# Designing a minibinder against an eL8/eL30/eS12/Gadd45 domain protein

The target is a ribosomal protein eL8/eL30/eS12/Gadd45 domain-containing protein from Deuterostomia.

Target sequence: MPPKEEETTMDESMIEEAEGITYEDQLKLMNAIATPVASKKLCKRIFKCSKKAAKDKTCLRRGVKDVIKYVKKGEKGFAVLAGDTFPIDVYCHLPCVFEDNDIPYVFVPSKHDLGAAIGSKRPTCVLLVKPGEDYMSDFGKAIKDIQKLPTAITL

Starting binder sequence: SSELEALLEKVRRNKEETKKEFERRIANASSERERRILQLKKMFYMVQYKIAEMRVIKEIRRARSQ

The two are predicted to dock like this:
């Protein structure tokens, strides 16, 4: 049996930690509209919140269709998008949907890392993380950090 | 609030100018690769200007609800 070879199926966060693939390298793979981007530290906080929210299916919405549906129904929280998701035509309006509904949103570099955070082997392109008692402190901190992120168009 | 309405018009004007500049650059692109890169940059700025526009509109609404 081959030891520790690239043929072993691992998600990108495991590969990054084991193989030295850096956050900086992940940034280079992001699509052209993936702004704003979470810092490495903010990514960790987002993944921690997402992992805790995933324990209760009523605290987390996943996937473009469901996230849009429940945001438009008035659900609140913060949204996380994966910046390496293609094709971008489906995703290019998501920031506008979130902005119209006053949902803070942010891009993380890797859909595989986002999927891993919620316990999924499949990549995950978008989440809505709703408030929950078990992670309320991390949730509030994440929202504050997201709201501080710079915008591409300065007013 | 007249300052906010002037800001909205400036954002809309800058959005249209940026759109036209990218359309010009796309029309003059020397390769399909350059054209695709310019098309993606255009999409990025159109989304960002839409977001900026929405934010100014929200501030106008807040000012009017006083």
């Amino acid at each position: 049996m081959p030891p520790k070879e690239e043929e072993t199926t691992m998600d990108e966060s495991m590969i990054e930690e084991a193989e030295g693939i850096t956050y900086e390298d992940q940034l280079k793979l992001m699509n052209a509209i993936a702004t704003p981007v979470a810092s490495k530290k903010l990514c960790k906080r987002i993944f921690k919140c997402s992992k805790k929210a995933a324990k209760d299916k009523t605290c987390l919405r996943r996937g473009v269709k469901d996230v849009i549906k429940y945001v438009k129904k008035g659900e609140k929280g913060f949204a996380v998008l994966a910046g390496d998701t293609f094709p971008i035509d489906v995703y290019c309006h998501l920031p506008c949907v979130f902005e119209d509904n006053d949902i803070p949103y942010v891009f993380v570099p890797s859909k595989h890392d986002l999927g891993a955070a919620i316990g999924s082997k499949r990549p995950t392109c978008v989440l809505l993380v709703k408030p929950g008692e078990d992670y309320m402190s991390d949730f509030g901190k994440a929202i504050k950090d997201i709201q501080k992120l710079p915008t591409a168009i300065t007013l | 609030s007249s300052e906010l309405e002037a800001l909205l018009e400036k954002v809309r004007r800058n959005k249209e100018e940026t759109k036209k500049e990218f359309e010009r650059r796309i029309a003059n692109a020397s390769s399909e690769r350059e054209r695709r890169i310019l098309q993606l940059k255009k999409m990025f700025y159109m989304v960002q200007y839409k977001i900026a526009e929405m934010r100014v509109i929200k501030e106008i609404r807040r000012a009017r609800s006083q």

Every structure and outcome here is a computational prediction, untested by experiment.

## Round 1: Arg55→Asn

Arg55, on the binder's second helix, lies against target Glu99 and forms a salt bridge with it. How does a short, neutral asparagine compare?

Result: The variant is inferior by the score, so the starting design remains the template, the best design so far on which each swap is made. The altered binder cannot be placed reliably on the target, plausibly because asparagine lacks arginine's charge and reach.

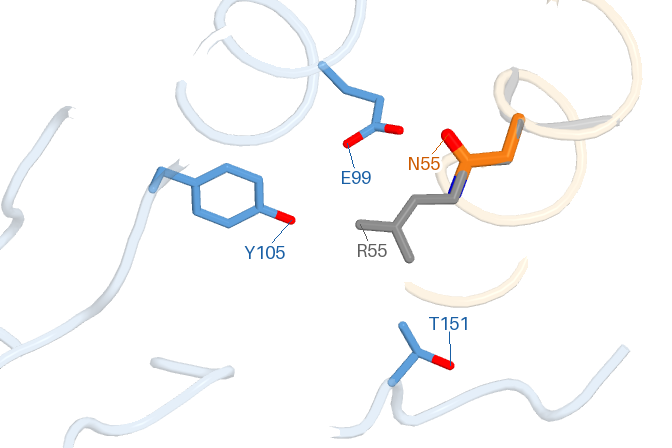
Arg55→Asn laid onto the earlier design's pose, with the old side chain in gray, the new one in orange and target Glu99, Tyr105 and Thr151 in blue. Each close-up shows one of several predicted models, with close polar atoms joined by dashes; the text counts only contacts that most of the models share.

## Round 2: Lys58→Arg

Binder Lys58 forms salt bridges with target Glu99 and Asp102, plus a hydrogen bond to the Glu99 backbone. What happens with another positive side chain?

Result: The modelled interface deteriorates. No dependable pose emerges, so the new contacts are unknown. Charge alone seems insufficient, and arginine's broad guanidinium group may fit poorly where lysine's compact amine sits.

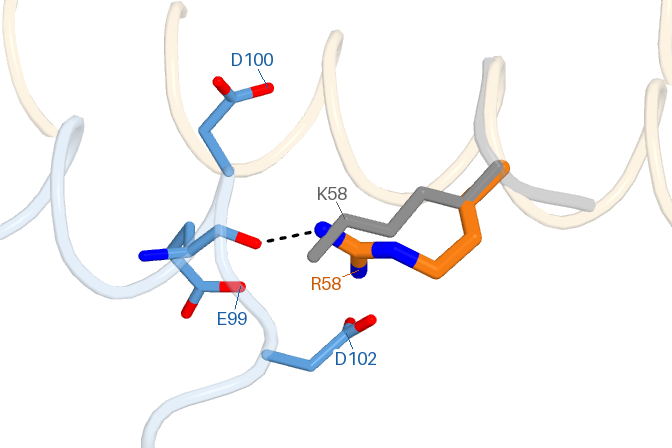
Lys58→Arg with target Glu99, Asp100 and Asp102.

## Round 3: Tyr49→Val

Tyr49, in the binder's second helix, rests on Ile153 in the target's C-terminal tail. How does a small aliphatic side chain fare in place of the ring?

Result: By the score, valine is inferior. The binder's position becomes uncertain. Valine may offer the tail too little surface, and its branching at the beta carbon is generally unfavorable in a helix.

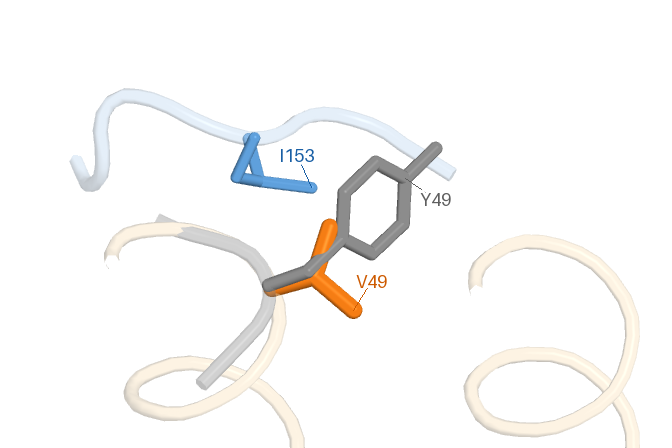
Tyr49→Val beside target Ile153.

## Round 4: Val47→Ile

Binder Val47, also in the second helix, only grazes Cys92 and Cys96 on a target helix. What does one more carbon do?

Result: The modelled interface improves greatly, and this variant becomes the template. Ile47 reaches target Ile33, while binder Ile51 gains contact with target Pro95. The longer side chain probably fills a hydrophobic gap between the target's Ile33 loop and its helix.

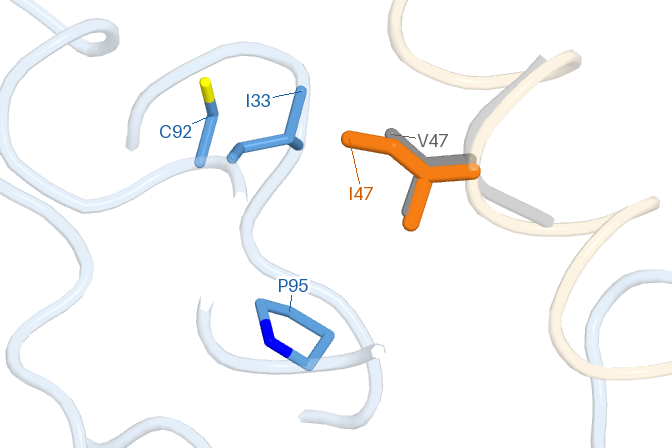
Val47→Ile among target Ile33, Cys92 and Pro95.

## Round 5: Tyr45→Ala

In the template, which now carries Ile47, Tyr45 of the second helix makes only light contact with target Ile153. What follows from trimming it to a methyl group?

Result: The design is far inferior by the score. Ala45 has no lasting contact with the target, and binder Ile51 loses target Pro95. The ring's light touch hardly explains so large an effect; it may support neighboring binder side chains.

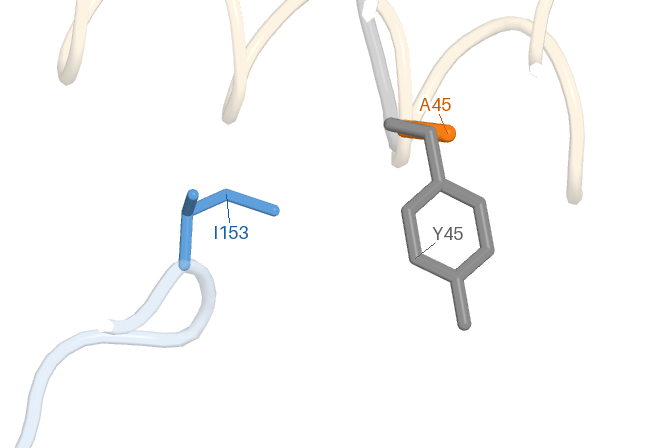
Tyr45→Ala near target Ile153.

## Round 6: Phe44→Trp

Phe44, on the binder's second helix, nestles against the target loop residues Ile33, Thr35 and Ala152. How does this site respond to a larger ring that can donate a hydrogen bond?

Result: The modelled interface deteriorates sharply. Trp44 keeps those partners and hydrogen-bonds to Thr35, and binder Leu40 meets target Ala32. However, binder Leu7 and Ile51 lose target Leu155 and Pro95, respectively. The bulky indole may shift the whole binder, at a cost that the hydrogen bond cannot repay.

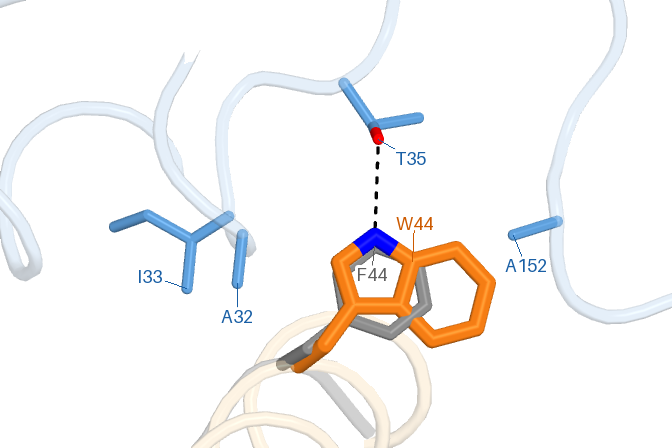
Phe44→Trp with target Ala32, Ile33, Thr35 and Ala152.

## Round 7: Tyr49→Ile

Binder Tyr49 still leans on target Ile153. How does isoleucine, a little larger than the valine tried earlier, perform here?

Result: It proves far inferior to the template by the score. Ile49 maintains contact with target Ile153, but binder Ala52 loses its own contact with that residue. Together with valine, this suggests that a beta-branched aliphatic group cannot stand in for the flat ring.

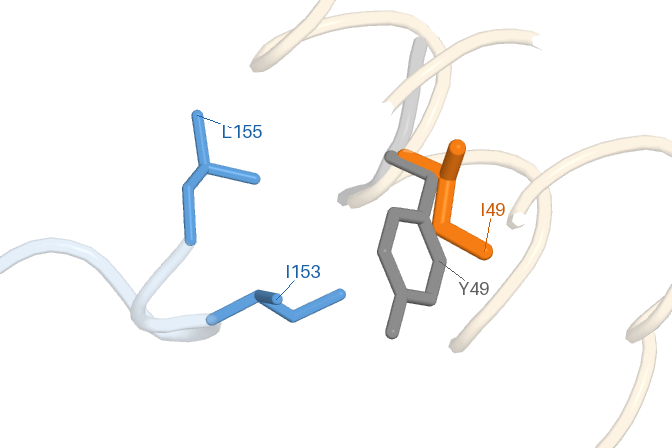
Tyr49→Ile alongside target Ile153 and Leu155.

## Round 8: Ile51→Leu

Binder Ile51 sits against Pro95 and Glu99 on the target helix. What is the effect of moving its branch point while keeping its size?

Result: The modelled interface deteriorates. Leu51 retains both partners and adds target Cys96. Binder Met54 also gains Cys96 and binder Arg55 gains target Thr151, but binder Phe44 parts from target Ile33. Packing at that loop may matter more than the added contacts.

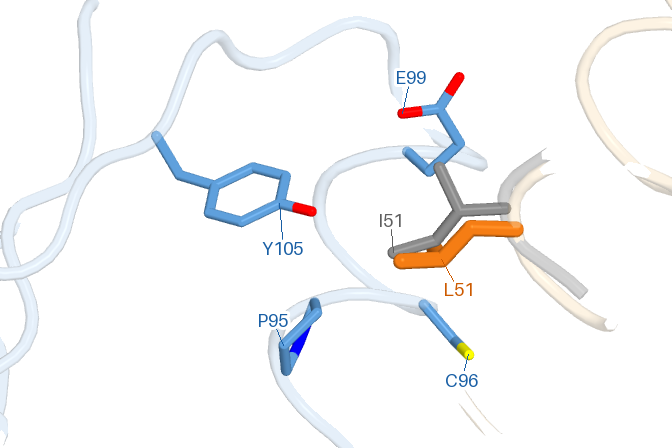
Ile51→Leu with target Pro95, Cys96, Glu99 and Tyr105.

## Round 9: Leu7→Tyr

Leu7, on the binder's first helix, touches the target's last residue, Leu155. What comes of introducing a ring with a hydroxyl group?

Result: The swap leaves the design inferior by the score. Tyr7 stays on Leu155 and hydrogen-bonds to the backbone of target Thr154, while binder Leu40 picks up target Ala32. These gains do not explain the outcome, though a hydrogen bond near a chain end may be worth little in competition with water.

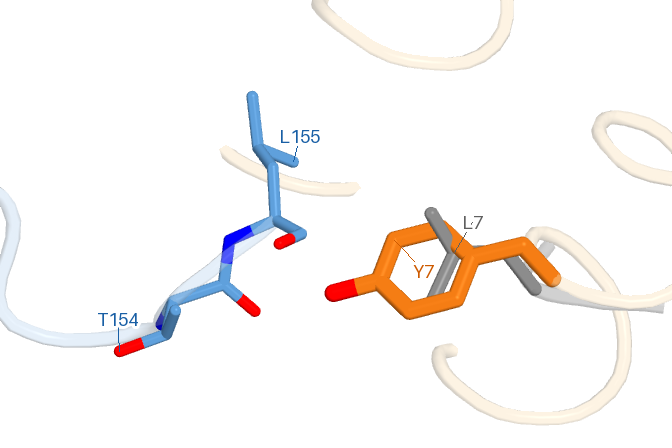
Leu7→Tyr next to target Thr154 and Leu155.

## Round 10: Lys50→Ile

Lys50, in the binder's second helix, lies against target Cys96 and has no salt bridge to the target. How does a purely hydrophobic side chain compare?

Result: With isoleucine, the modelled interface deteriorates. Ile50 still meets Cys96, so the contacts give no clear cause. Lysine may suit this spot because its flexible stem can touch the target while its charged tip stays in water.

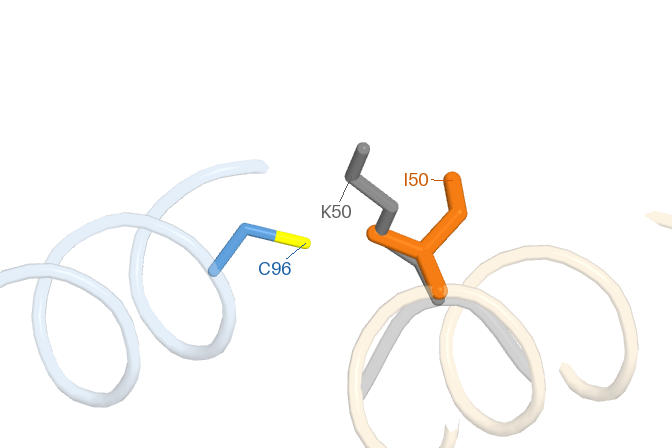
Lys50→Ile beside target Cys96.

## Round 11: Phe44→Glu

The ring of binder Phe44 contacts target Ile33, Thr35 and Ala152. What happens when an acidic side chain takes its place?

Result: Glutamate is inferior by the score. Glu44 gives up all those partners and touches only target Ala32. Binder Ile51 loses target Pro95, although binder Met54 and Arg55 gain target Cys96 and Thr151, respectively. A carboxylate is probably a poor match for this largely nonpolar site.

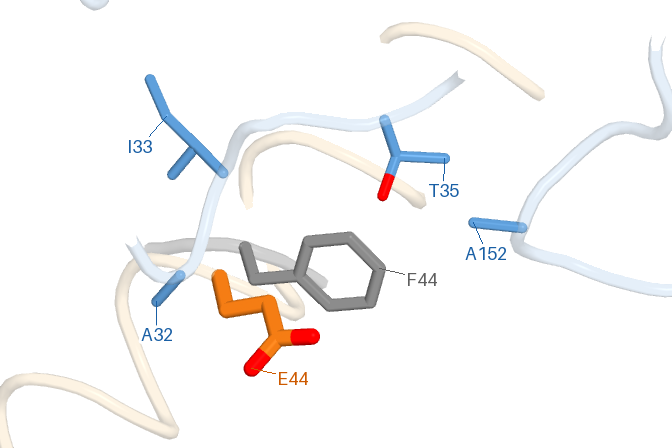
Phe44→Glu among target Ala32, Ile33, Thr35 and Ala152.

## Round 12: Lys50→Asn

Binder Lys50 extends to target Cys96. How does the design fare with asparagine, which is polar but shorter and uncharged?

Result: The modelled interface deteriorates. Asn50 only brushes Cys96. Since isoleucine also falls behind, lysine's combination of length, charge and helix compatibility may be what counts.

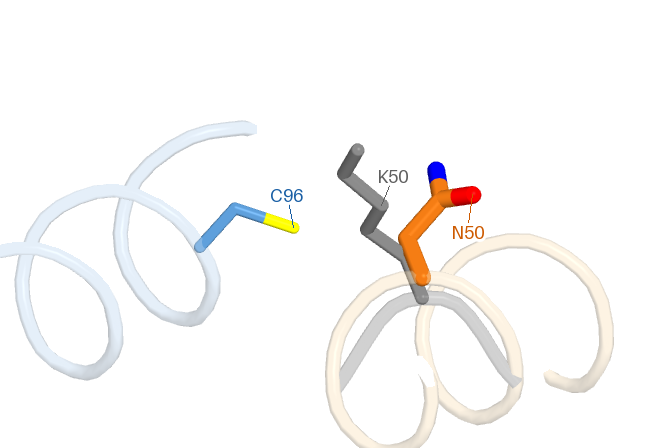
Lys50→Asn near target Cys96.

## Round 13: Arg55→Gly

In the current template, Arg55 still packs and pairs with target Glu99. What follows from removing its side chain altogether?

Result: The variant is far inferior by the score, and its placement on the target is unreliable. Like asparagine, glycine cannot form the salt bridge, and its flexibility may also loosen the binder's second helix.

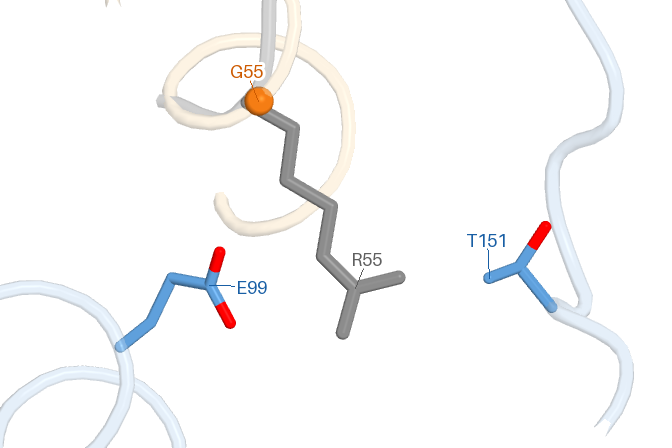
Arg55→Gly laid onto the earlier design's pose, with target Glu99 and Thr151.

## Round 14: Leu7→Trp

Binder Leu7 makes an aliphatic contact with target Leu155. What does the largest aromatic side chain do there?

Result: The modelled interface deteriorates. Trp7 touches the same residue and gains no other, leaving the cause unclear. Both this swap and tyrosine suggest that aromatic bulk is unhelpful at this point on the first helix.

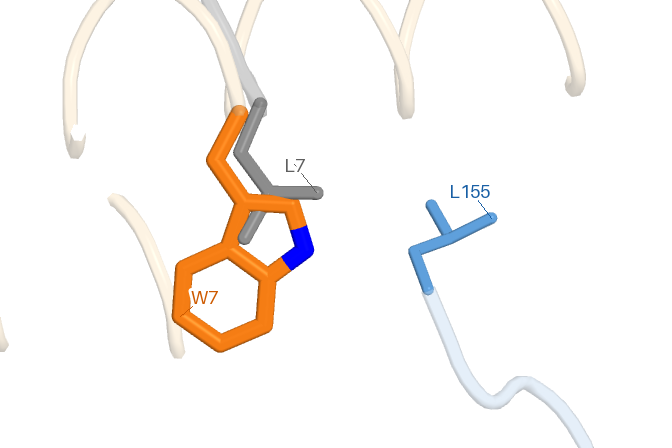
Leu7→Trp beside target Leu155.

## Round 15: Leu40→Ala

Leu40, one helical turn before Phe44 in the binder, skims target Ala32 and Ile88. What is the effect of shortening it?

Result: The design is superior by the score and becomes the template, carrying both Ala40 and Ile47. Ala40 remains in faint contact with target Ala32, and binder Phe44 now settles against that residue, while binder Leu7 leaves target Leu155. Removing bulk may let the phenyl ring sit closer to the loop, and alanine suits a helix well.

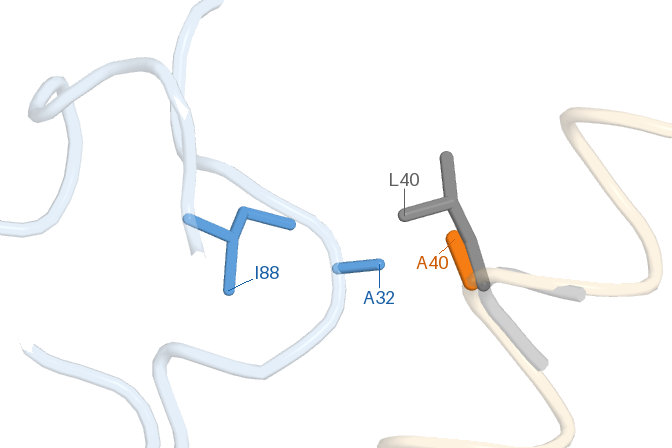
Leu40→Ala with target Ala32 and Ile88.

## Round 16: Tyr45→Glu

Tyr45 of the new template still has only a glancing contact with target Ile153. How does glutamate compare?

Result: The modelled interface deteriorates markedly. Glu45 touches Ile153 lightly too, so the contacts do not account for the change. As with alanine, losing the ring may remove support within the binder.

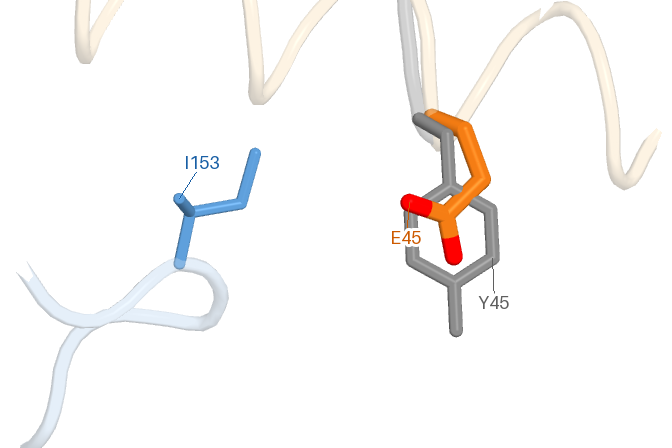
Tyr45→Glu near target Ile153.

## Round 17: Ile47→Val

Binder Ile47 now spans target Ile33 and Pro95. What happens if the original valine returns with binder Ala40 in place?

Result: The reversal is far inferior by the score. Val47 loses both partners and merely grazes target Cys92. This supports the inference that isoleucine's extra carbon fills a gap, whether binder position 40 holds leucine or alanine.

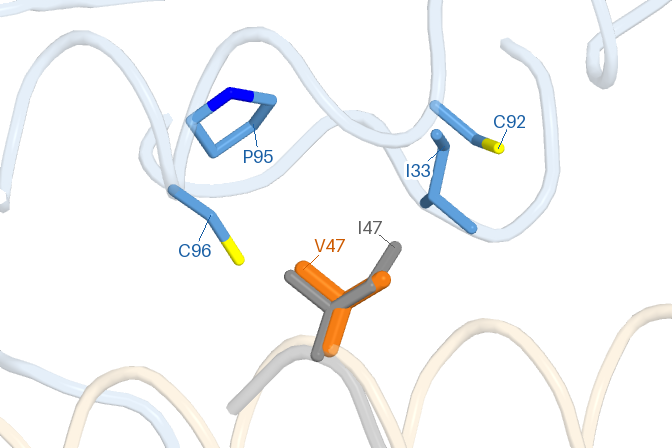
Ile47→Val among target Ile33, Cys92, Pro95 and Cys96.

## Round 18: Ile37→Val

Ile37, earlier in the binder's second helix, has no persistent contact with the target. What does removing one carbon do here?

Result: The modelled interface is essentially unchanged, and the template keeps isoleucine. Val37 likewise finds no stable partner. The same chemical change that matters so much at position 47 probably has little effect here because it lies outside the packed interface.

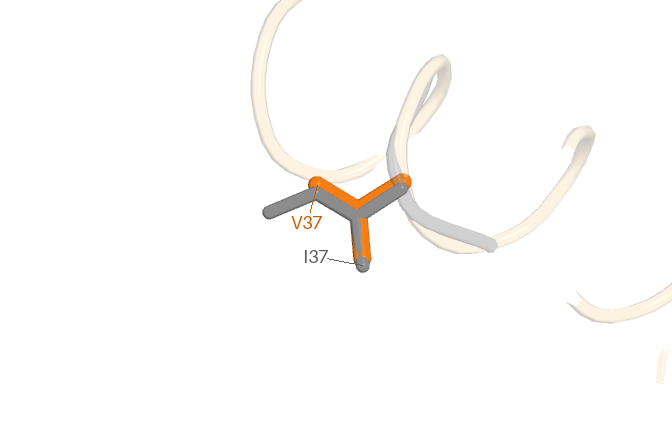
Ile37→Val, with no target residue close enough to be drawn.

## Round 19: Lys58→His

Binder Lys58 retains its salt bridges to target Glu99 and Asp102 and its hydrogen bond to the Glu99 backbone. How does an imidazole ring fare among these partners?

Result: The modelled interface deteriorates severely. His58 makes no sustained contact with the target, and binder Arg55 loses its packing against target Glu99. Histidine is shorter and mostly uncharged at neutral pH; taken with arginine, it suggests that this site needs both lysine's charge and its shape.

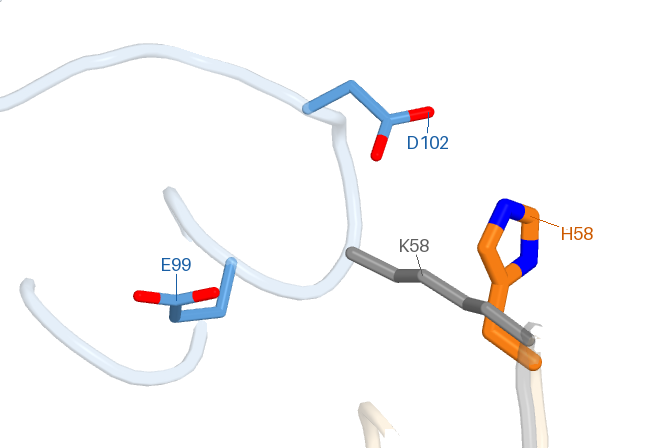
Lys58→His with target Glu99 and Asp102.

## The final design: Leu40→Ala + Val47→Ile

The best design overall carries Leu40→Ala + Val47→Ile. It is far superior to the starting binder by the score, and its interface is predicted with confidence.

Final binder sequence: SSELEALLEKVRRNKEETKKEFERRIANASSERERRILQAKKMFYMIQYKIAEMRVIKEIRRARSQ

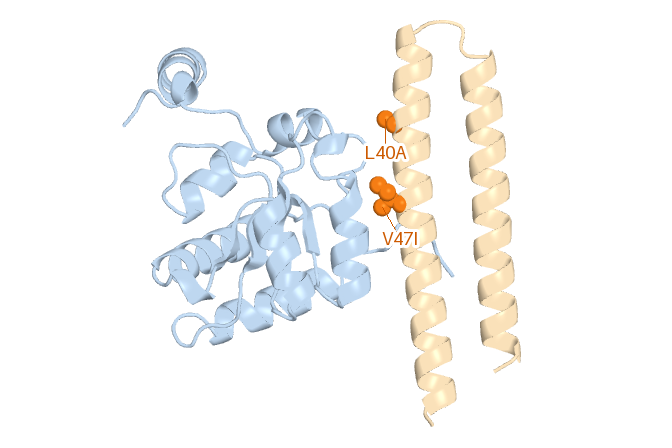
The whole final complex, with the target in pale blue, the binder in pale orange and the side chains that differ from the start as orange spheres.

## What this target wants from a binder

The predictions favor an interface carried by the binder's second helix, with a closely fitted hydrophobic center. Binder Ile47 spans target Ile33 and Pro95, while binder Phe44 covers target Ala32, Ile33, Thr35 and Ala152, apparently helped by a small residue at position 40. Alongside them, binder Met43 meets target Ile33 and Cys92, and binder Ile51 meets target Pro95 and Glu99.

The target's tail lies along binder Gln48, Tyr49, Ala52 and Val56, of which only Tyr49 is varied here. Tyrosine is preferred to the alternatives tried at both 49 and 45, even though the latter hardly touches the target.

The target's acidic patch favors long, positive side chains: binder Arg55 for target Glu99, and binder Lys58 for target Glu99 and Asp102. Binder Met54 packs against the same patch, and lysine is the preferred choice at binder position 50, beside target Cys96.

In the binder, the predictions argue against shortening Ile47, enlarging or charging Phe44, moving the branch of Ile51, placing large rings at position 7 and replacing Lys50, Arg55 or Lys58. They favor side chains that fit without disturbing their neighbors, since an added contact or hydrogen bond does not by itself improve the modelled interface.